Client: My target is an anti-sigma factor antagonist from Gammaproteobacteria: MVESFFDKKTECLTIHVKGRFDYSCHKAFKEAFTAVSKVKFYEVNLADVSYLDSSALGMLLLLRDHAGEEKAQIRLVHVNSAVIDILKIANFHRLFDITE

My starting nanobody is: QVQLQESGGGLVQPGGSLRLSCAASGFSLGLYFMSWVRQAPGEGREWVSYIDQLNGSTYYADSVKGRFTIARDNVKNTLYLLMDSLKSDDTAVYYCARSYFLIFGEDWEDDIDVWGQGTQVTVSS

Computed backbone of the complex, before any changes:
């Protein structure tokens, strides 16, 4: 399940992924950020993710390319150790600002 | 600019070998799903092979399994297709392709984000 909230004051779009972060949520994930314009900061909340695979890596790349590639300001928050390990294996930890 | 450029195609006899190359520019190919797709004259596109970004796992269509090898060189930012034991049925334009996902089904082409220009492979005696 994918939920999102855009805070107009901070210009920050938060995308909250719950449960499986796999291909099954790709439409909702893509719609969460394509439906909102003039986003300055992106936050992806992974606190409630129980499973993550290579499709999730693809969704994060899609967001990064949408948000301006190297200029993108994307933070991955509430990332557990298993998810951090996956991101490191894929060398994705250098593409995002990762906390926790 | 994101671009893919194929090379290495040509005319070869049945049983021969070729190595196709695909130079990627504007992105690091190791971060994406990278595929080879071919289109024979008068036919639809056939997905031939892919290599994923997570662990480098590879997949081959049944029609080429055991004869073709996909490989990548992240230092040269280049994707390869090594083709052995070529048959006349392998005659096609071969495309390098980038995608964020790999989806099986009738709509798999819609997931291709970037296409190369293609390189002609002709297998004939």
């Amino acid at each position: 399940m994918v939920e999102s909230f855009f805070d107009k004051k901070t210009e920050c779009l938060t995308i909250h992924v719950k449960g499986r972060f796999d291909y099954s949520c790709h439409k909702a994930f893509k719609e969460a950020f394509t439906a909102v314009s003039k986003v300055k900061f992106y936050e992806v909340n992974l606190a409630d993710v129980s499973y993550l695979d290579s499709s999730a890596l693809g969704m994060l790349l899609l967001l990064r390319d949408h948000a301006g590639e190297e200029k993108a300001q994307i933070r991955l928050v509430h990332v557990n150790s298993a998810v951090i390990d996956i991101l490191k294996i894929a060398n994705f930890h250098r593409l995002f600002d990762i906390t926790e | 600019q994101v671009q893919l450029q194929e090379s290495g195609g040509g005319l070869v006899q049945p049983g021969g070998s070729l190595r196709l190359s695909c130079a990627a520019s504007g992105f690091s190919l190791g971060l994406y799903f990278m595929s080879w797709v071919r289109q024979a004259p008068g036919e639809g596109r056939e997905w031939v092979s892919y290599i994923d970004q997570l662990n480098g796992s590879t997949y081959y269509a049944d029609s080429v399994k055991g004869r073709f090898t996909i490989a990548r060189d992240n230092v040269k930012n280049t994707l390869y297709l090594l083709m052995d034991s070529l048959k006349s049925d392998d005659t096609a334009v071969y495309y390098c392709a980038r995608s964020y996902f790999l989806i099986f089904g009738e709509d798999w082409e819609d997931d291709i984000d970037v296409w190369g220009q293609g390189t002609q492979v002709t297998v004939s005696s």

How does it sit?

Consultant: All structures and binding effects here are computed, not measured in a laboratory. Numbering is sequential along each chain, not an antibody scheme, and residues are the binder's unless marked as the target's.

The site is mostly helical. In CDR1, Leu31 rests on target Phe92 and Leu95, Tyr32 meets target Leu61 and hydrogen-bonds to target Asp65, and Phe33 touches target Ser54. In CDR2, Leu54 lies against target Ser54 and Leu57. In CDR3, Tyr100 covers target Gly58, Leu61, Leu62 and Asp65, hydrogen-bonding to that aspartate. Phe101 contacts target Tyr23, Ser55, Gly58 and Met59, and Ile103 also meets target Tyr23.

Client: Leu31 sits on target Phe92 and Leu95, while Asp111 grazes target Tyr23. Is binding up, down or flat after L31Y and D111E?

Consultant: Up, by prediction, so this mutant becomes the working design, the baseline for further replacements. Tyr31 adds target Leu61 and Asn91, and Glu111 hydrogen-bonds to target Tyr23. Longer reach may help at either position.

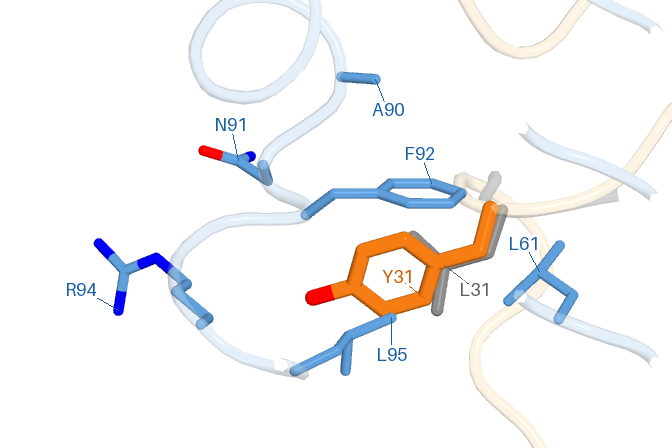
L31Y beside target Leu61, Asn91, Phe92 and Leu95, with the old side chain gray, the new one orange and target residues blue. Dashes in these pictures mark polar contacts in a single prediction; a bond that most other predictions lack is treated as absent in the text.

Client: Tyr32 meets target Leu61 and Asp65, Phe101 spans target Tyr23 and Met59, and Glu111 bonds to target Tyr23. Would binding suffer with Y32W, F101H and E111T?

Consultant: Yes, predicted binding suffers badly. No reliable pose emerges, so contacts cannot explain it. A more polar ring at 101 may suit that greasy patch poorly.

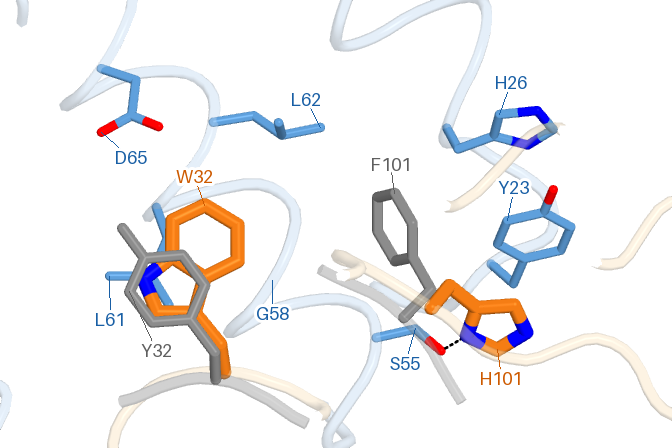
F101H and Y32W with target Tyr23, His26, Leu61 and Asp65.

Client: Gln53 skims target Ser54, Leu57, Gly58 and Ala90, Phe104 has no lasting contact, and Glu111 bonds to target Tyr23. Should Q53N, F104P and E111D go into affinity maturation?

Consultant: Optional; modelled binding seems unaffected, and the working design stays. Asn53 skims the same residues, Pro104 stays clear, Asp111 loses the hydrogen bond, and Leu54 picks up target Ile89. The changes may offset each other.

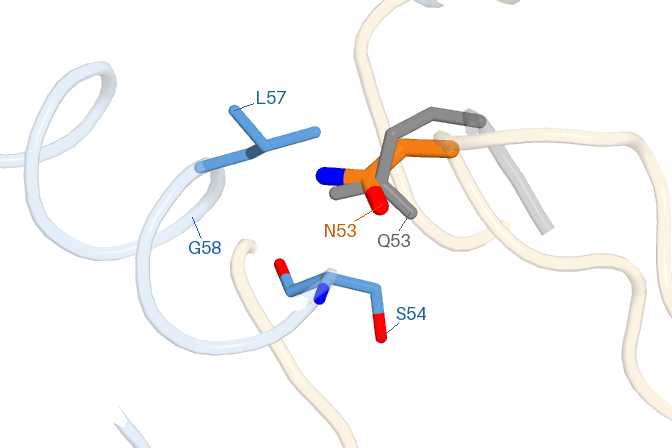
Q53N near target Ser54, Leu57 and Gly58.

Client: Tyr100 bonds to target Asp65, and both it and Phe101 cover target Gly58. Quick check on Y100R with F101Y: gain, loss or wash?

Consultant: A large predicted loss, with no dependable placement. Arginine might seem a partner for target Asp65, but it probably replaces a ring poorly against the neighboring leucines. The added hydroxyl at 101 could also be responsible.

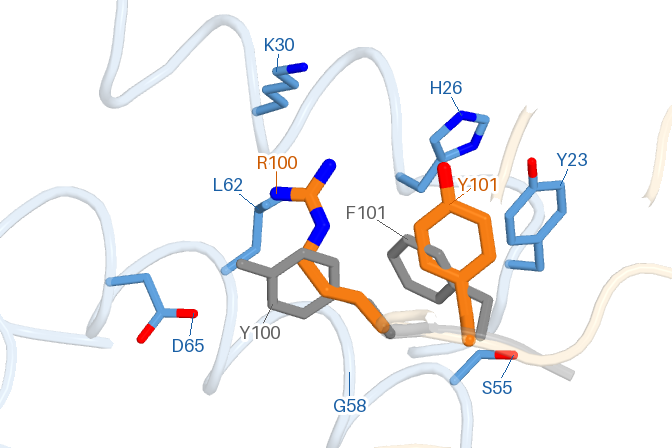
F101Y and Y100R laid onto the working design's pose, with target Tyr23, Gly58, Leu62 and Asp65.

Client: Leu54 touches target Leu57, and those same rings cover the helix around target Gly58. Can I order L54Y, Y100K and F101Y without worrying about losing binding?

Consultant: No, binding is expected to drop sharply. The complex is again unresolved. A positive charge at 100 recurs alongside Tyr101, so their effects cannot be separated.

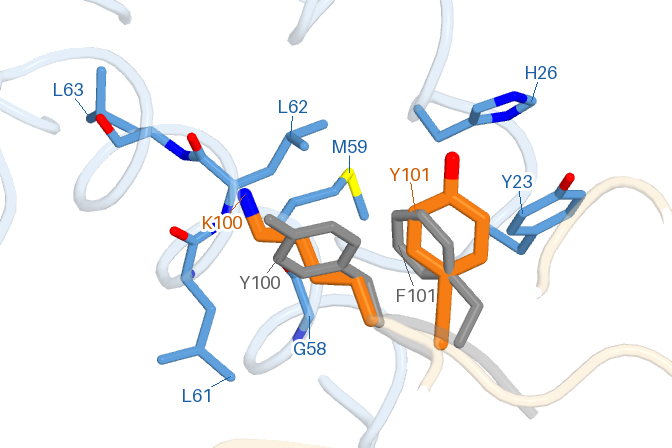
F101Y and Y100K overlaid on the working design's pose, with target Tyr23, Met59, Leu61 and Leu62.

Client: Tyr31 contacts target Leu61, Asn91, Phe92 and Leu95, and Tyr100 holds target Asp65. Up, down or flat after Y31I and Y100H?

Consultant: Far down in the predictions, leaving no trustworthy pose to inspect. Shrinking both tyrosines plausibly removes too much packing surface.

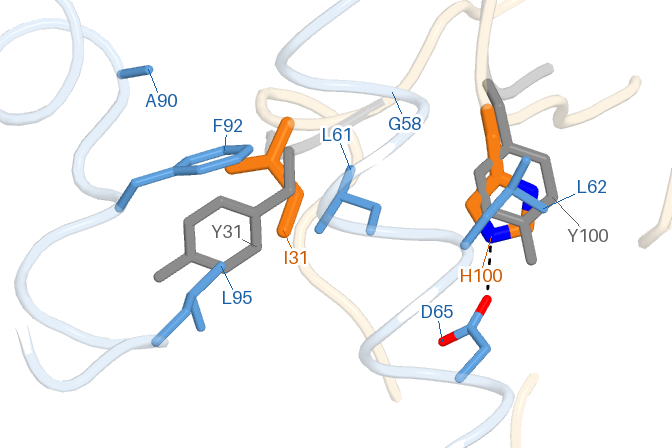
Y100H and Y31I with target Leu61, Asp65, Phe92 and Leu95.

Client: Phe33 touches target Ser54, Gln53 brushes it, and Tyr100 lies across target Gly58, Leu61, Leu62 and Asp65. Would F33L, Q53V and Y100W hurt binding?

Consultant: Yes, computed binding suffers. Val53 settles against target Ala90, but Leu33 loses contact. Trp100 keeps its neighbors except target Gly58, and neither it nor Tyr32 bonds to target Asp65. Tryptophan seems to preserve much of the packing without replacing the hydroxyl.

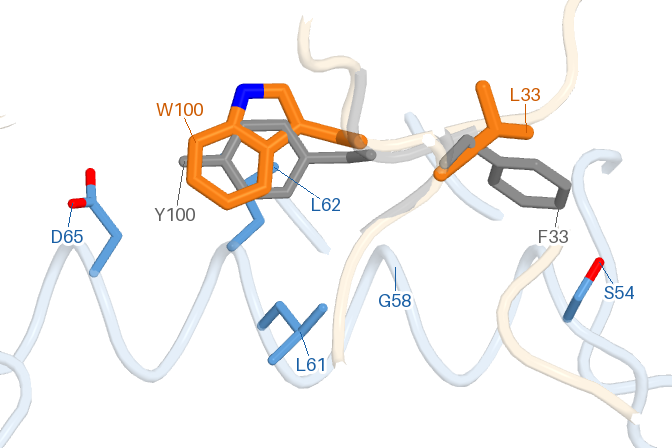
Y100W and F33L with target Ser54, Leu61, Leu62 and Asp65.

Client: Gln53 only brushes the area around target Ser54, while Asn55 and Leu102 have no stable partners. Should Q53N, N55D and L102F go into affinity maturation?

Consultant: Yes; they boost predicted binding, and all join the working design. Asn53 hydrogen-bonds to the backbone of target Ser54 and meets target Leu57. Asp55 grazes target Ile89, and Phe102 stays clear. The new bond may help, but Q53N did not form it in the earlier mutant, so context seems to matter.

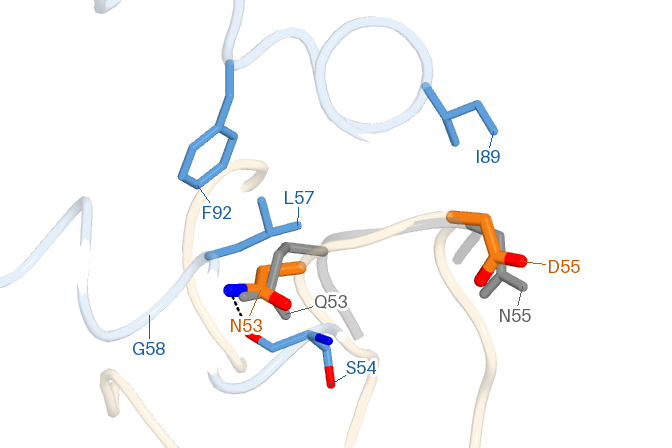
Q53N and N55D near target Ser54, Leu57 and Ile89.

Client: Ile103 leans on target Tyr23, and Phe104 has no regular partner. I103E with F104P: gain, loss or wash?

Consultant: A predicted gain, and both are kept. Glu103 still meets target Tyr23, now joined by Glu106. Asn53 and Leu54 close onto target Ser54, while Tyr31 leaves target Leu61. Proline may reshape the loop favorably, though its effect is not isolated.

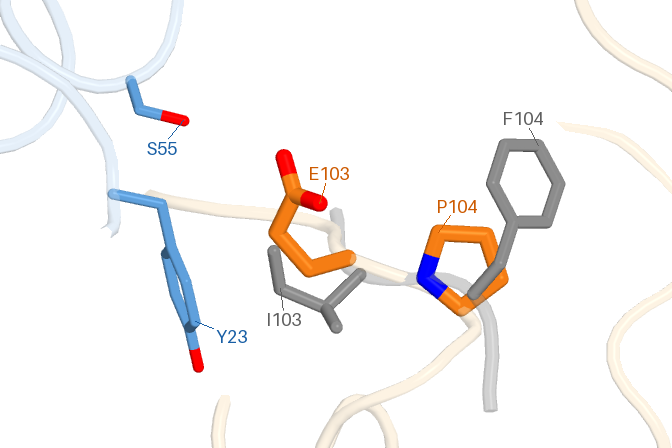
I103E and F104P near target Tyr23 and Ser55.

Client: Asp52 just reaches target Ser54, and Glu106 rests on target Tyr23. Can I safely order D52Y with E106L?

Consultant: No, modelled binding falls steeply. Leu106 keeps target Tyr23, Tyr31 regains target Leu61, and Tyr52 bonds to target Ser54. However, Asn53 and Leu54 lose their hold on that serine. The bulky ring probably displaces its neighbors, costing more than its new bond provides.

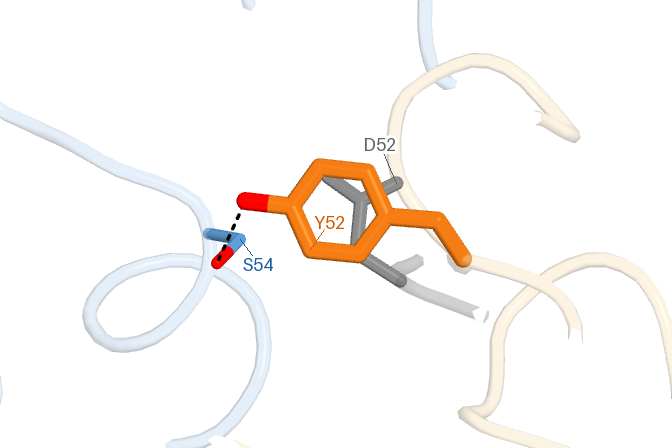
D52Y beside target Ser54.

Client: Asn53 bonds to target Ser54, Tyr100 to target Asp65, and Glu103 touches target Tyr23. Up, down or flat after N53I, Y100G and E103W?

Consultant: Far down, as computed, with no credible binding arrangement. Losing the ring at 100 and the amide at 53 could each contribute, as could bulk at 103.

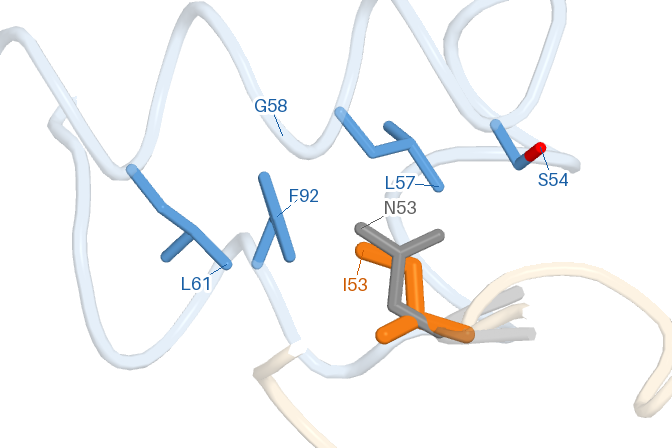
N53I with target Ser54, Leu57, Leu61 and Phe92.

Client: Asp55 grazes target Ile89, while Glu106 and Glu111 engage target Tyr23. Would binding suffer with D55S, E106Q and E111S?

Consultant: Yes, it is predicted to weaken. Ser55 and Gln106 retain the old contacts, but Ser111 loses target Tyr23, and Asn53 sits less snugly on target Ser54. Serine is probably too short at 111, although removing the negative charges may also matter.

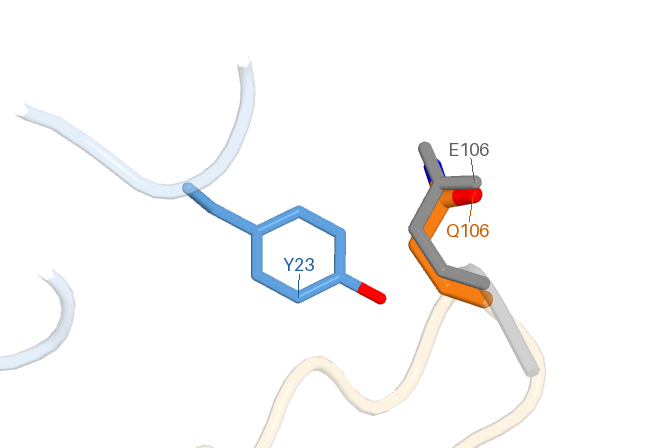
E106Q beside target Tyr23.

Client: Tyr31 covers target Asn91, Phe92 and Leu95. Leu54 meets target Ser54, Leu57, Ile86 and Ile89, and Phe101 spans target Tyr23, His26, Ser55, Gly58, Met59 and Leu62. Do Y31I, L54I and F101M belong in affinity maturation?

Consultant: No; they seem to undermine modelled binding. Ile31 trades target Asn91 and Leu95 for target Leu61, Ile54 loses target Ile86, and Met101 loses target Gly58 and Leu62. Shape apparently matters beyond hydrophobicity.

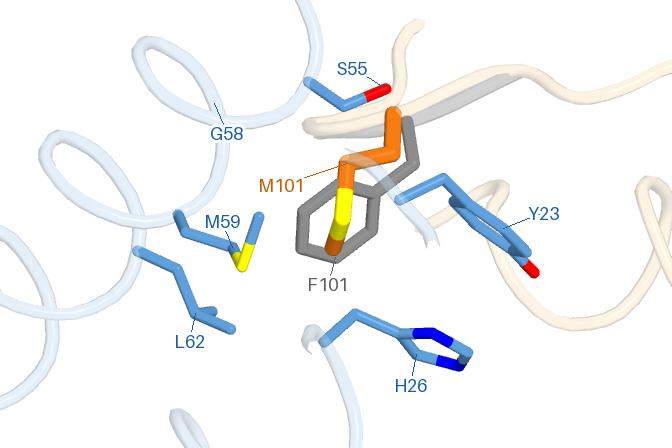
F101M among target Tyr23, His26, Gly58, Met59 and Leu62.

Client: Tyr31 has that patch around target Phe92, and Glu111 bonds to target Tyr23. Y31V with E111N: gain, loss or wash?

Consultant: A predicted loss. Asn111 preserves the hydrogen bond, while Val31 reaches only target Leu61 and Phe92. That suggests the missing ring is the cause, without proving it.

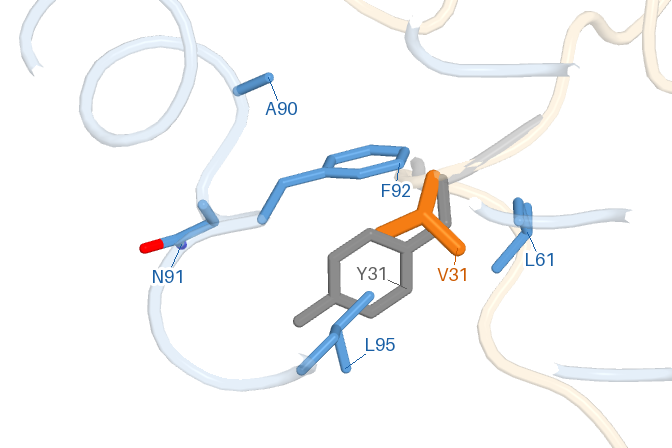
Y31V with target Leu61, Asn91, Phe92 and Leu95.

Client: Tyr31 sits by target Phe92, Phe33 rests on target Ser54, and Asp52 skims that serine. Can I order Y31V, F33A and D52E without risking binding?

Consultant: No, a large drop is expected. Val31 touches only target Leu61, Ala33 disengages, and Glu52 remains marginal. Glu111 moves against target Tyr23, but Glu106 leaves it, and Phe101 loses target Leu62. Removing both CDR1 rings may loosen the wider interface.

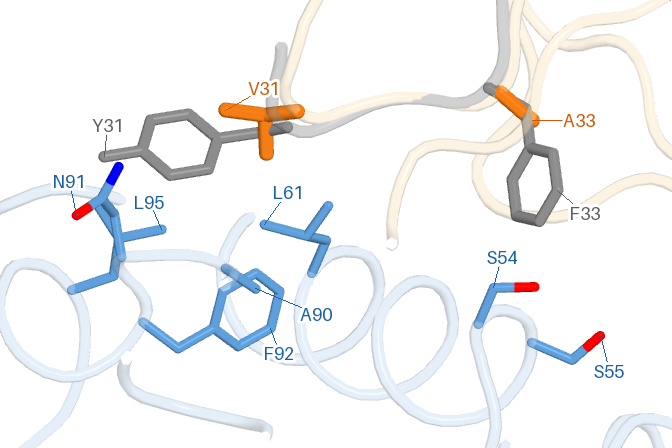
Y31V and F33A with target Ser54, Ser55, Leu61 and Phe92.

Client: Ser28, Gly56 and Ile112 make no sustained target contact. Up, down or flat after S28D, G56P and I112F?

Consultant: Up, by prediction, and all are carried forward. None engages the target directly. Phe33 gains target Ser55 and Asp52 bonds to target Ser54, while Phe101 leaves target Gly58 and Glu106 leaves target Tyr23. Altered loop shape is plausible, but the contacts do not settle the cause.

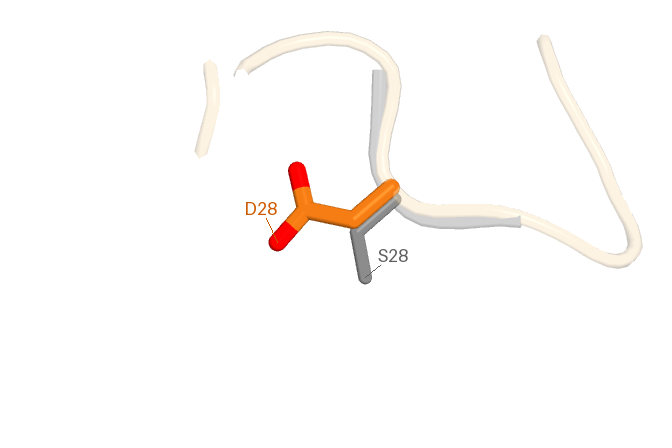
S28D, with no target residue close enough to draw.

Client: Which design comes out best overall?

Consultant: This one, predicted to bind far better than the start and with a confidently modelled interface: QVQLQESGGGLVQPGGSLRLSCAASGFDLGYYFMSWVRQAPGEGREWVSYIDNLDPSTYYADSVKGRFTIARDNVKNTLYLLMDSLKSDDTAVYYCARSYFFEPGEDWEDEFDVWGQGTQVTVSS

It carries S28D, L31Y, Q53N, N55D, G56P, L102F, I103E, F104P, D111E and I112F.

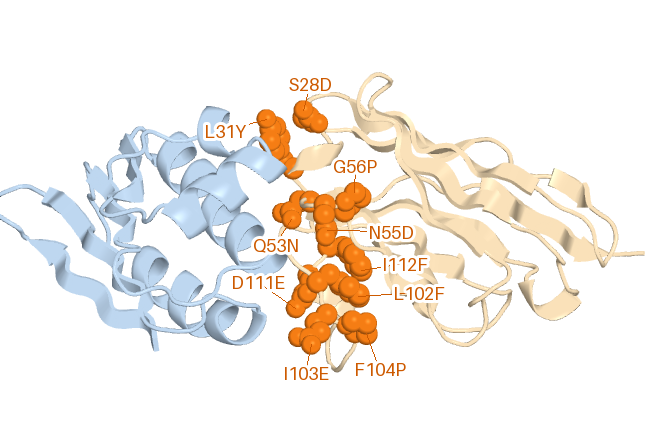
The whole final complex, with the target pale blue, the binder pale orange and side chains that differ from the start as orange spheres.

Client: What does this target want from a binder?

Consultant: The predictions favor aromatic rings on its hydrophobic helical surface. Tyr100 covers target Leu61 and Leu62 while bonding to target Asp65, with Tyr32 also on target Leu61. Phe101 fills the patch around target Tyr23, His26 and Met59. Tyr31 lies on target Phe92 and Leu95 and bonds to the backbone of target Asn91.

Around target Ser54, they favor compact hydrogen-bonding side chains, Asp52 and Asn53, flanked by hydrophobic Phe33 and Leu54. At target Tyr23, they favor the reach of Glu103 and Glu111, the latter supplying a hydrogen bond.

They argue against replacing Tyr100 or Phe101, shrinking the rings at 31 and 33, or crowding position 52. Every mutant combines replacements, so these preferences for individual positions remain inferences.